# Designing a minibinder along the edge of a Roadblock domain

A tryptophan on one of the target's helices offers its broad ring right beside an exposed β-strand. The target is a Roadblock/LAMTOR2 domain-containing protein from Spizellomycetales, and the binder is an 82-residue miniprotein. All the structures and binding outcomes here are predictions computed from models, with nothing measured.

The target sequence: MLKPKVITQVLQQANTAGVHAALLLNPDGSLVSFAGGTEKDAKVLAAVASNVWFGYERYGKPPAANSVEGGEGKEGLRNLILDCEQGKLSITRTSRMLLCLVADERVEWGLLKAKTRTLKEYLEGPLNLVASY

The starting binder: MKLKIEKSRDSYKIEFDDGVYIEIRPPDEGDPNEVIIRIRFKGPKKLKKDKYFKIIDKLALVFLNSDPEELEEKIKEILKLI

That tryptophan is Trp109, and the binder's Pro27 and Ile36 rest against it. The binder's fourth strand pairs with the target's strand from Asn79 to Asp83, while its helix lies across the target's Val44, Val48, Val52 and Tyr56. Each candidate carries mutations in the binder and is compared with the template, the best design so far.

## The binder's helix and the loop before it

What does Y52F do? It is predicted to be neutral. The binder's Tyr52 lies against the target's Cys84 and Gln86, and phenylalanine keeps only the Cys84 contact. The hydroxyl seems to add little in this design, and the template stays.

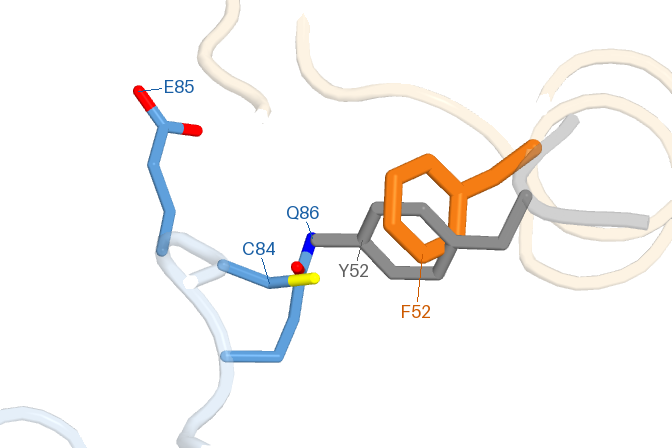
Y52F beside the target's Cys84, Glu85 and Gln86, with the old side chain gray, the new one orange and target residues blue. Each close-up shows one of several predicted models, with close polar atoms joined by dashes; the discussion ignores those that don't recur across predictions.

How about L64G, farther along the helix? Predicted binding is about the same. Leucine only grazes the target's Tyr59, Gly60 and Lys61, so there is little packing to lose, and glycine makes a backbone hydrogen bond with Tyr59. The mutation is not kept.

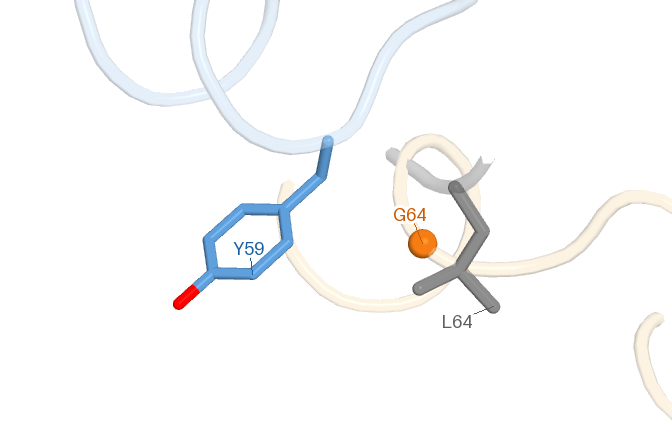
L64G beside the target's Tyr59.

What comes of pairing L47Y with F53D? The pair is expected to make no real difference, so it is left behind. Position 47 loses its backbone hydrogen bond to the target's Gln86, and position 53 stops packing on Val44 and Val48. New contacts from the binder's Pro32 and Asn33 may compensate.

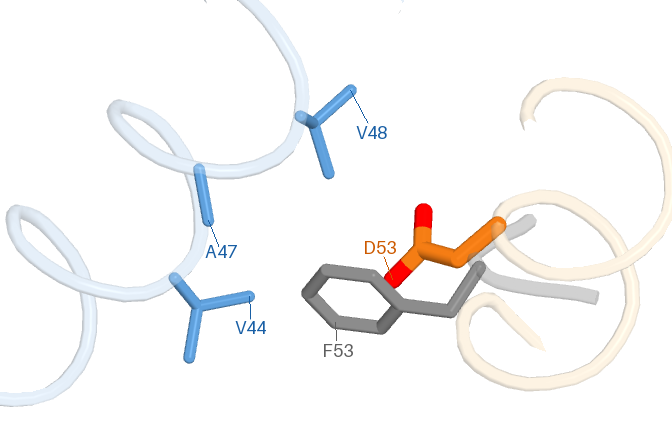
F53D near the target's Val44, Ala47 and Val48.

And L47F with N65L? This candidate is also predicted to be neutral. The bond to the target's Gln86 goes again, and position 65 still only brushes Tyr59, though the binder's Leu64 now settles against that ring. The starting design remains the template.

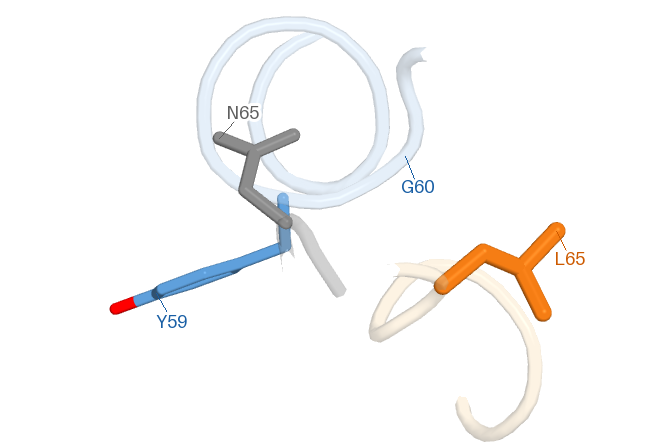
N65L near the target's Tyr59 and Gly60, with the old binder laid onto the new pose.

## The binder's sheet and helix

How do I36R and I56L fare together? They are expected to hurt. In the template, Ile36 packs on the target's Trp109, and Ile56 on its Val52 and Leu82. Both mutations could disturb hydrophobic packing, one through charge and one through shape, but the modelled pose is too uncertain to show new contacts or assign blame.

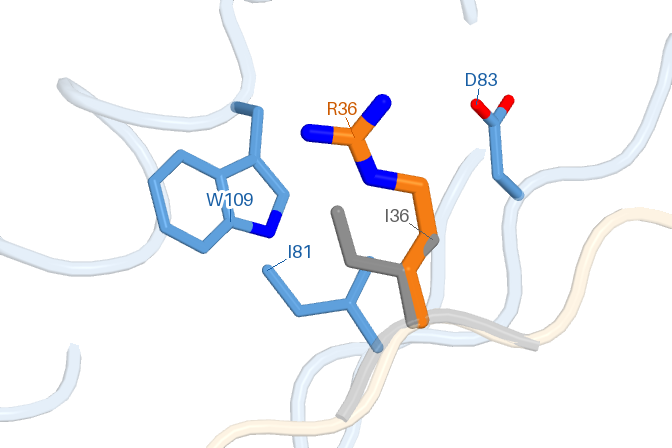
I36R with the target's Ile81, Asp83 and Trp109.

What about F16L, in the binder's second strand? Predicted binding is much stronger. Neither side chain has a lasting contact with the target, so the effect is presumably indirect, perhaps through repacking within the binder. The binder's Asn33 gains a backbone bond with the target's Asn79, Arg40 meets Cys84, and Tyr52 hydrogen-bonds to the backbone of Glu85. This candidate becomes the template.

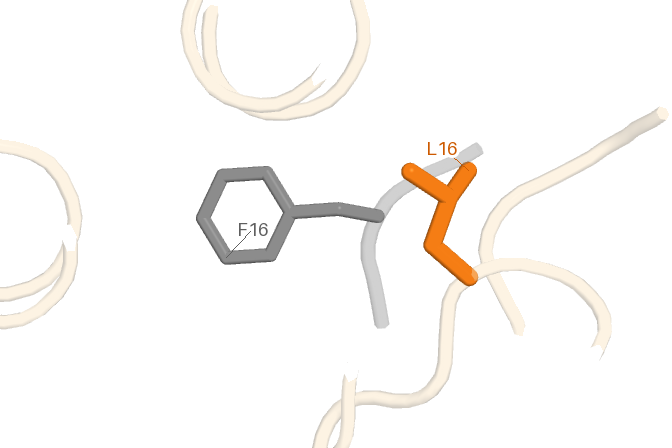
F16L, with no target residue close enough to draw.

What happens with L61E and L64V? They are predicted to destabilize the complex greatly. In the new template, Leu61 packs on the target's Asn51, and Leu64 on its Gly55 and Tyr56. Glutamate loses hold and the shorter valine hardly reaches. The helix probably lies less snugly, although the two effects cannot be separated.

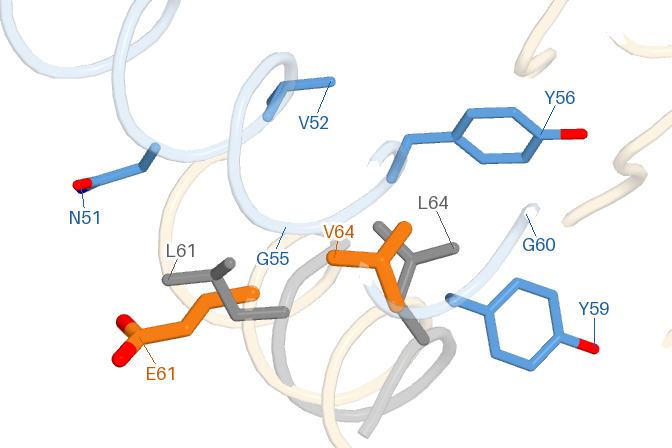
L64V and L61E facing the target's helix from Asn51 to Gly60.

## The loops flanking the paired strand

Does L47Q matter? It is predicted to be strongly deleterious. The backbone bond to the target's Gln86 disappears, the pose shifts, and the binder's Tyr52 lets go of Cys84 and Glu85. Aromatic replacements lost the same Gln86 bond in neutral candidates, so that is an incomplete explanation. A hydrophobic side chain here may help hold the loop in shape.

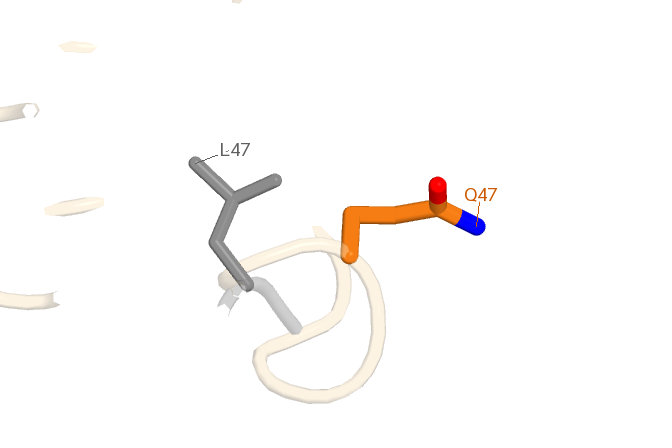
L47Q, with the old binder laid onto the new pose and no target residue close enough to draw.

What does N33D bring at the strand's other end? It is expected to hurt a great deal. Aspartate keeps the backbone bonds with the target's Arg78 and Asn79 and forms salt bridges with Lys61 and Arg78. However, asparagine's hydrogen bond to the Glu75 backbone and its packing on Leu77 are lost. The salt bridges may not repay the cost of drawing a charge out of water.

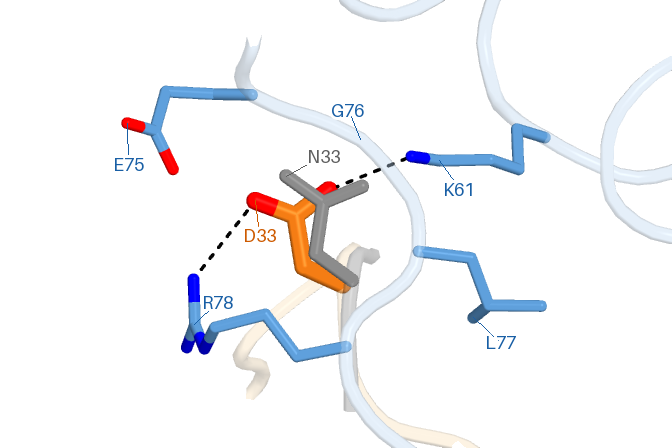
N33D among the target's Lys61, Glu75, Gly76, Leu77 and Arg78.

## Around the target's Leu80, Leu82 and Cys84

How does F53Q compare with the template? Predicted binding is much weaker. Phenylalanine now packs on the target's Leu45 and Gln86, whereas glutamine touches Val48, and the pose shifts as the binder's Tyr52, Ile56 and Asp57 lose contacts. The ring may help seat the helix in this template, given that the starting design, where it sat differently, tolerated F53D alongside L47Y.

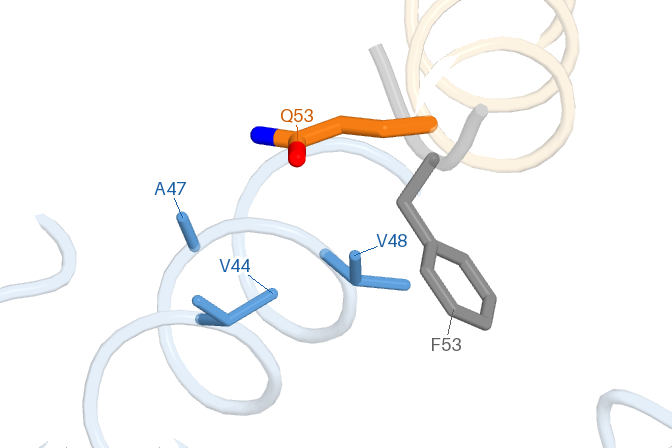
F53Q near the target's Val44, Ala47 and Val48, with the old binder laid onto the new pose.

What does one extra carbon do in V35I? It is predicted to be deleterious. The backbone bonds with the target's Asn79 and Ile81 survive, as does packing on Tyr56, but the side chain trades Leu80 for Leu77. The space seems to suit valine's size better.

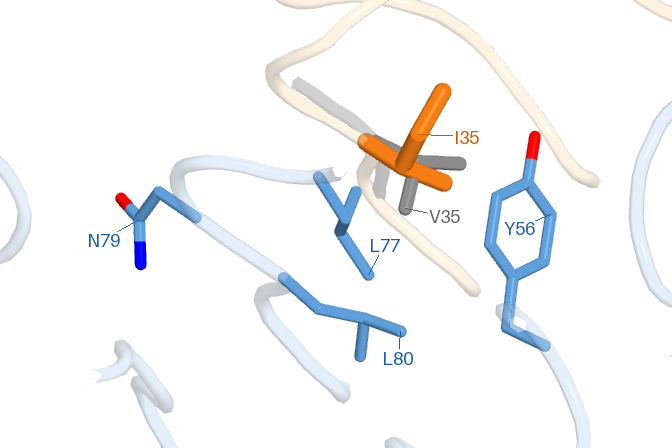
V35I with the target's Tyr56, Leu77, Asn79 and Leu80.

And one carbon fewer, in I56V? This is expected to help. Valine packs on the target's Leu82 and Cys84 just as isoleucine does, and the binder's Arg38 takes over from Pro27 against Trp109. A smaller side chain may let the helix settle, but the contacts give no clear reason. The template now carries F16L and I56V.

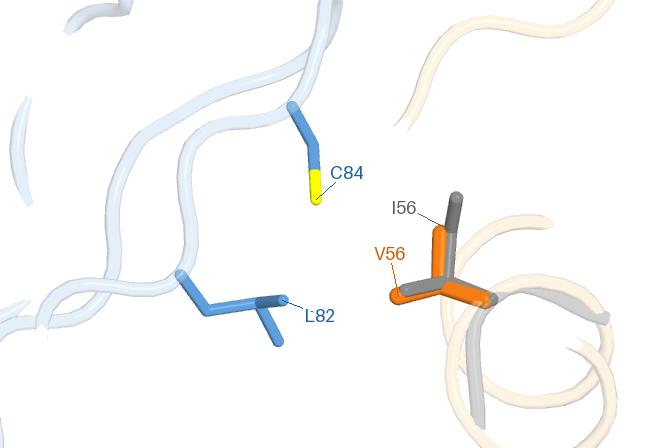
I56V against the target's Leu82 and Cys84.

## The target's Glu85–Gln86 loop

What is the effect of L47Y with Y52W? The pair is predicted to be highly destabilizing. Position 47 loses its backbone bond to the target's Gln86. Tryptophan keeps Tyr52's packing on Gln86 but gives up Cys84 and the bond to Glu85's backbone. The bulkier ring may fit poorly, though L47Y could share the blame.

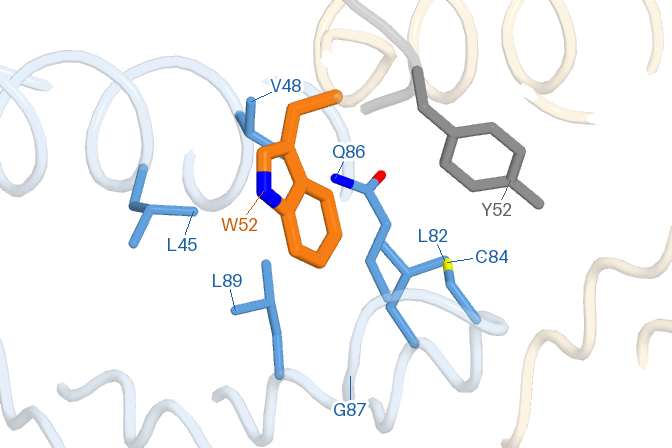
Y52W near the target's Leu82, Cys84, Gln86 and Leu89, with the old binder laid onto the new pose.

How about F41D with K49R? They are expected to hurt badly. Asp41 gains a backbone bond to the target's Glu85, and position 49 only skims Gln86 either way. Yet the pose shifts, and the binder's Ile24, Arg38 and Arg40 lose packing. Swapping a ring for an acid near Glu85 is a plausible but unproven cause.

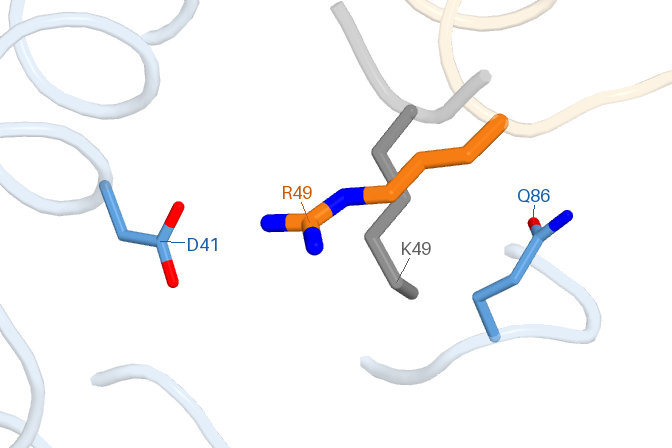
K49R near the target's Asp41 and Gln86, with the old binder laid onto the new pose.

What if Y52W comes with F41Y? Predicted binding is far weaker. Tyr41 gains a backbone bond to the target's Glu85, while Trp52 packs along Cys84, Glu85 and Gln86 without tyrosine's hydrogen bond. As in the other Y52W candidate, the binder's Phe53 leaves Cys84, which suggests crowding, although tryptophan is never tested alone.

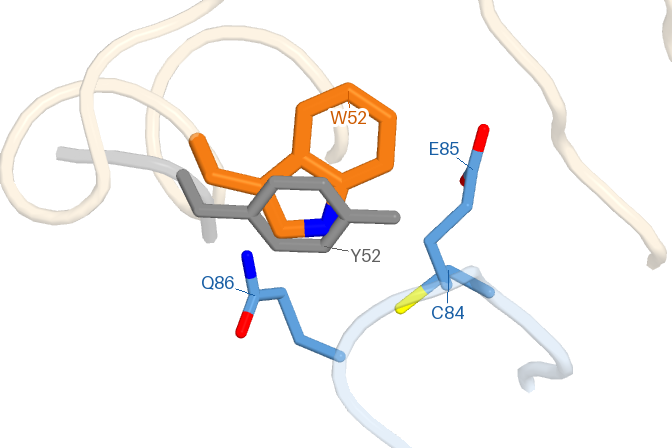
Y52W against the target's Cys84, Glu85 and Gln86.

## The paired strand and the rim of the site

What do N33G and D50R do together? They are predicted to be beneficial. Glycine gives up asparagine's packing but makes backbone bonds with both Arg78 and Asn79 of the target, where this template has only the first. Position 50 swaps a salt bridge with the target's Lys40 for one with its Asp41, and packs on Lys40 and Val44 despite the nearby like charge. Either mutation could be responsible, and both join the template.

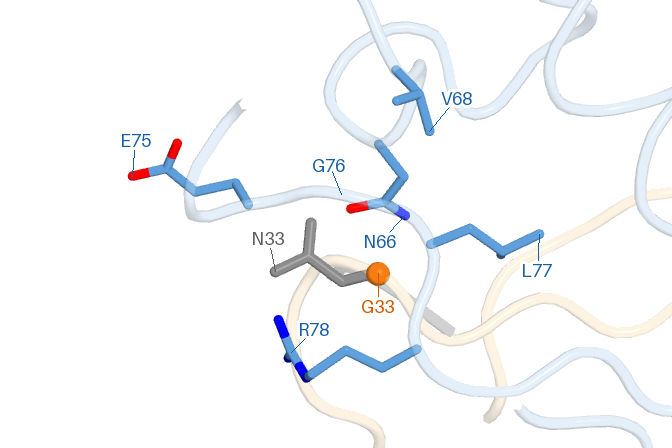
N33G beside the target's Glu75, Gly76, Leu77 and Arg78.

How does the strand's entrance take G33L and E34P? Predicted binding is much weaker. Leu33 reaches the target's Trp109, and Pro34 touches Asn79, Ile81, Trp109 and Lys113. But position 33's backbone bonds vanish, as does Glu34's salt bridge with Lys113. Proline restricts the backbone and has no amide hydrogen, so the pair probably distorts the start of the strand.

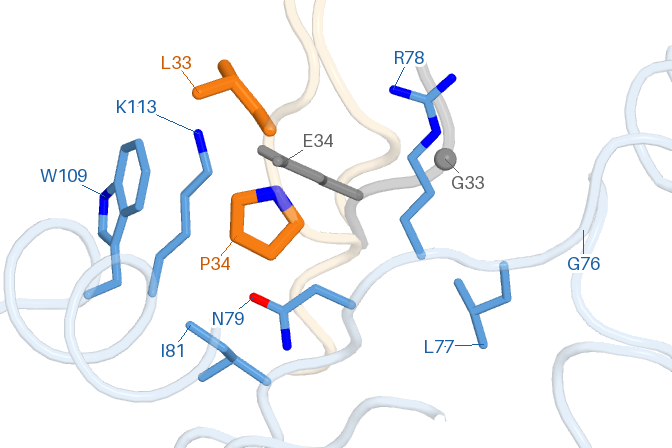
E34P and G33L near the target's Arg78, Asn79, Ile81, Trp109 and Lys113.

What about I37K, in the middle of the strand? It is predicted to destabilize the complex severely. The backbone bonds with the target's Ile81 and Asp83 hold, but lysine leaves Leu80 and Leu82 for Tyr56. A charged chain is likely a poor substitute for isoleucine on that hydrophobic patch, even with the strands still paired.

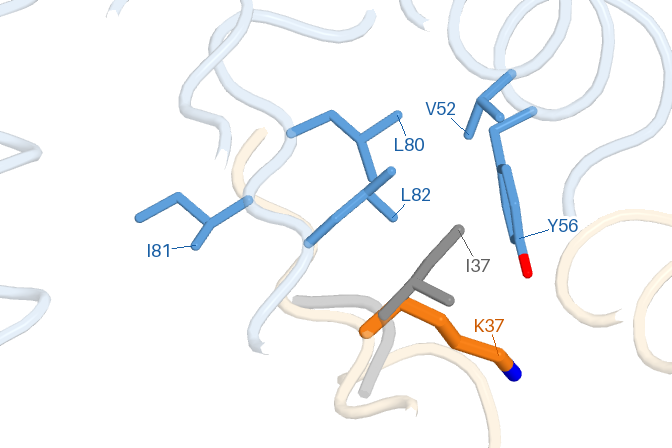
I37K among the target's Val52, Tyr56, Leu80, Ile81 and Leu82.

What follows from P44S with N65S? The pair is expected to help. Pro44 has no lasting target contact, whereas serine, with a hydroxyl and a free amide, hydrogen-bonds to the target's Glu85 and, through the backbone, to Gln86. Position 65 packs on Tyr59 before and after. The new bonds make P44S the likelier contributor, though it is not tested alone. Both mutations are kept.

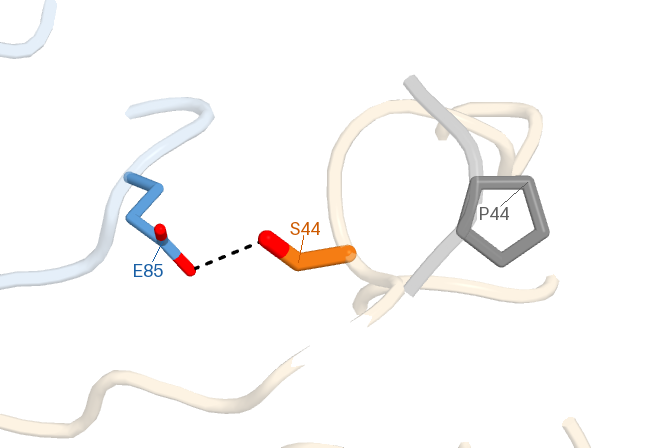
P44S beside the target's Glu85, with the old binder laid onto the new pose.

## The whole interface

That candidate is the best overall, carrying F16L, N33G, P44S, D50R, I56V and N65S. Its predicted binding is far stronger than the starting design's, and its interface is modelled with confidence.

The final binder: MKLKIEKSRDSYKIELDDGVYIEIRPPDEGDPGEVIIRIRFKGSKKLKKRKYFKIVDKLALVFLSSDPEELEEKIKEILKLI

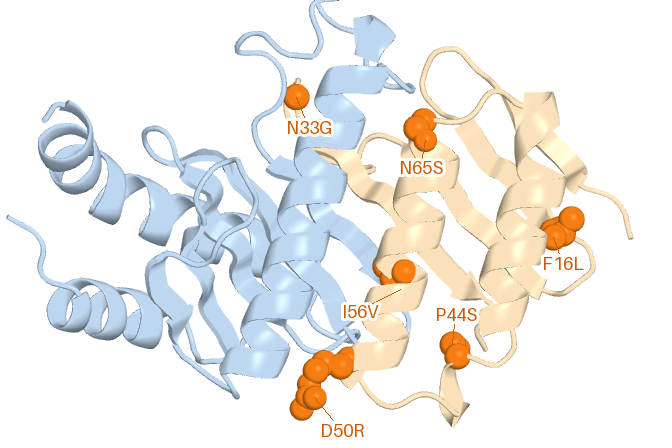
The final complex, with the target pale blue, the binder pale orange and the side chains that differ from the start as orange spheres.

The predictions favor a binder that pairs its backbone with the target from Arg78 to Asp83 and covers the adjacent hydrophobic surface with closely sized side chains. That means valine at binder position 35, isoleucine at 37 over Leu80 and Leu82, and valine at 56 over Leu82 and Cys84. In the later templates, Tyr52 and Phe53 fit beside the target's Cys84 and Gln86, and Leu64 lies on its Gly55 and Tyr56. The binder's Pro27 and Ile36 cover Trp109, while Leu16 appears to help indirectly.

At the rim, the favored design matches charges: the binder's Asp31 and Glu34 with the target's Lys113, Arg38 and Arg40 with Asp83, and Arg50 with Asp41. It also has glycine at 33 and serine at 44, each introduced with a partner mutation.

The predictions argue against lysine at binder position 37, isoleucine at 35, aspartate at 33 and glutamine at 47 or 53. From paired mutations only, they also discourage tryptophan at 52 and proline at 34. Above all, they favor preserving strand pairing and snug packing over adding a salt bridge or hydrogen bond at their expense.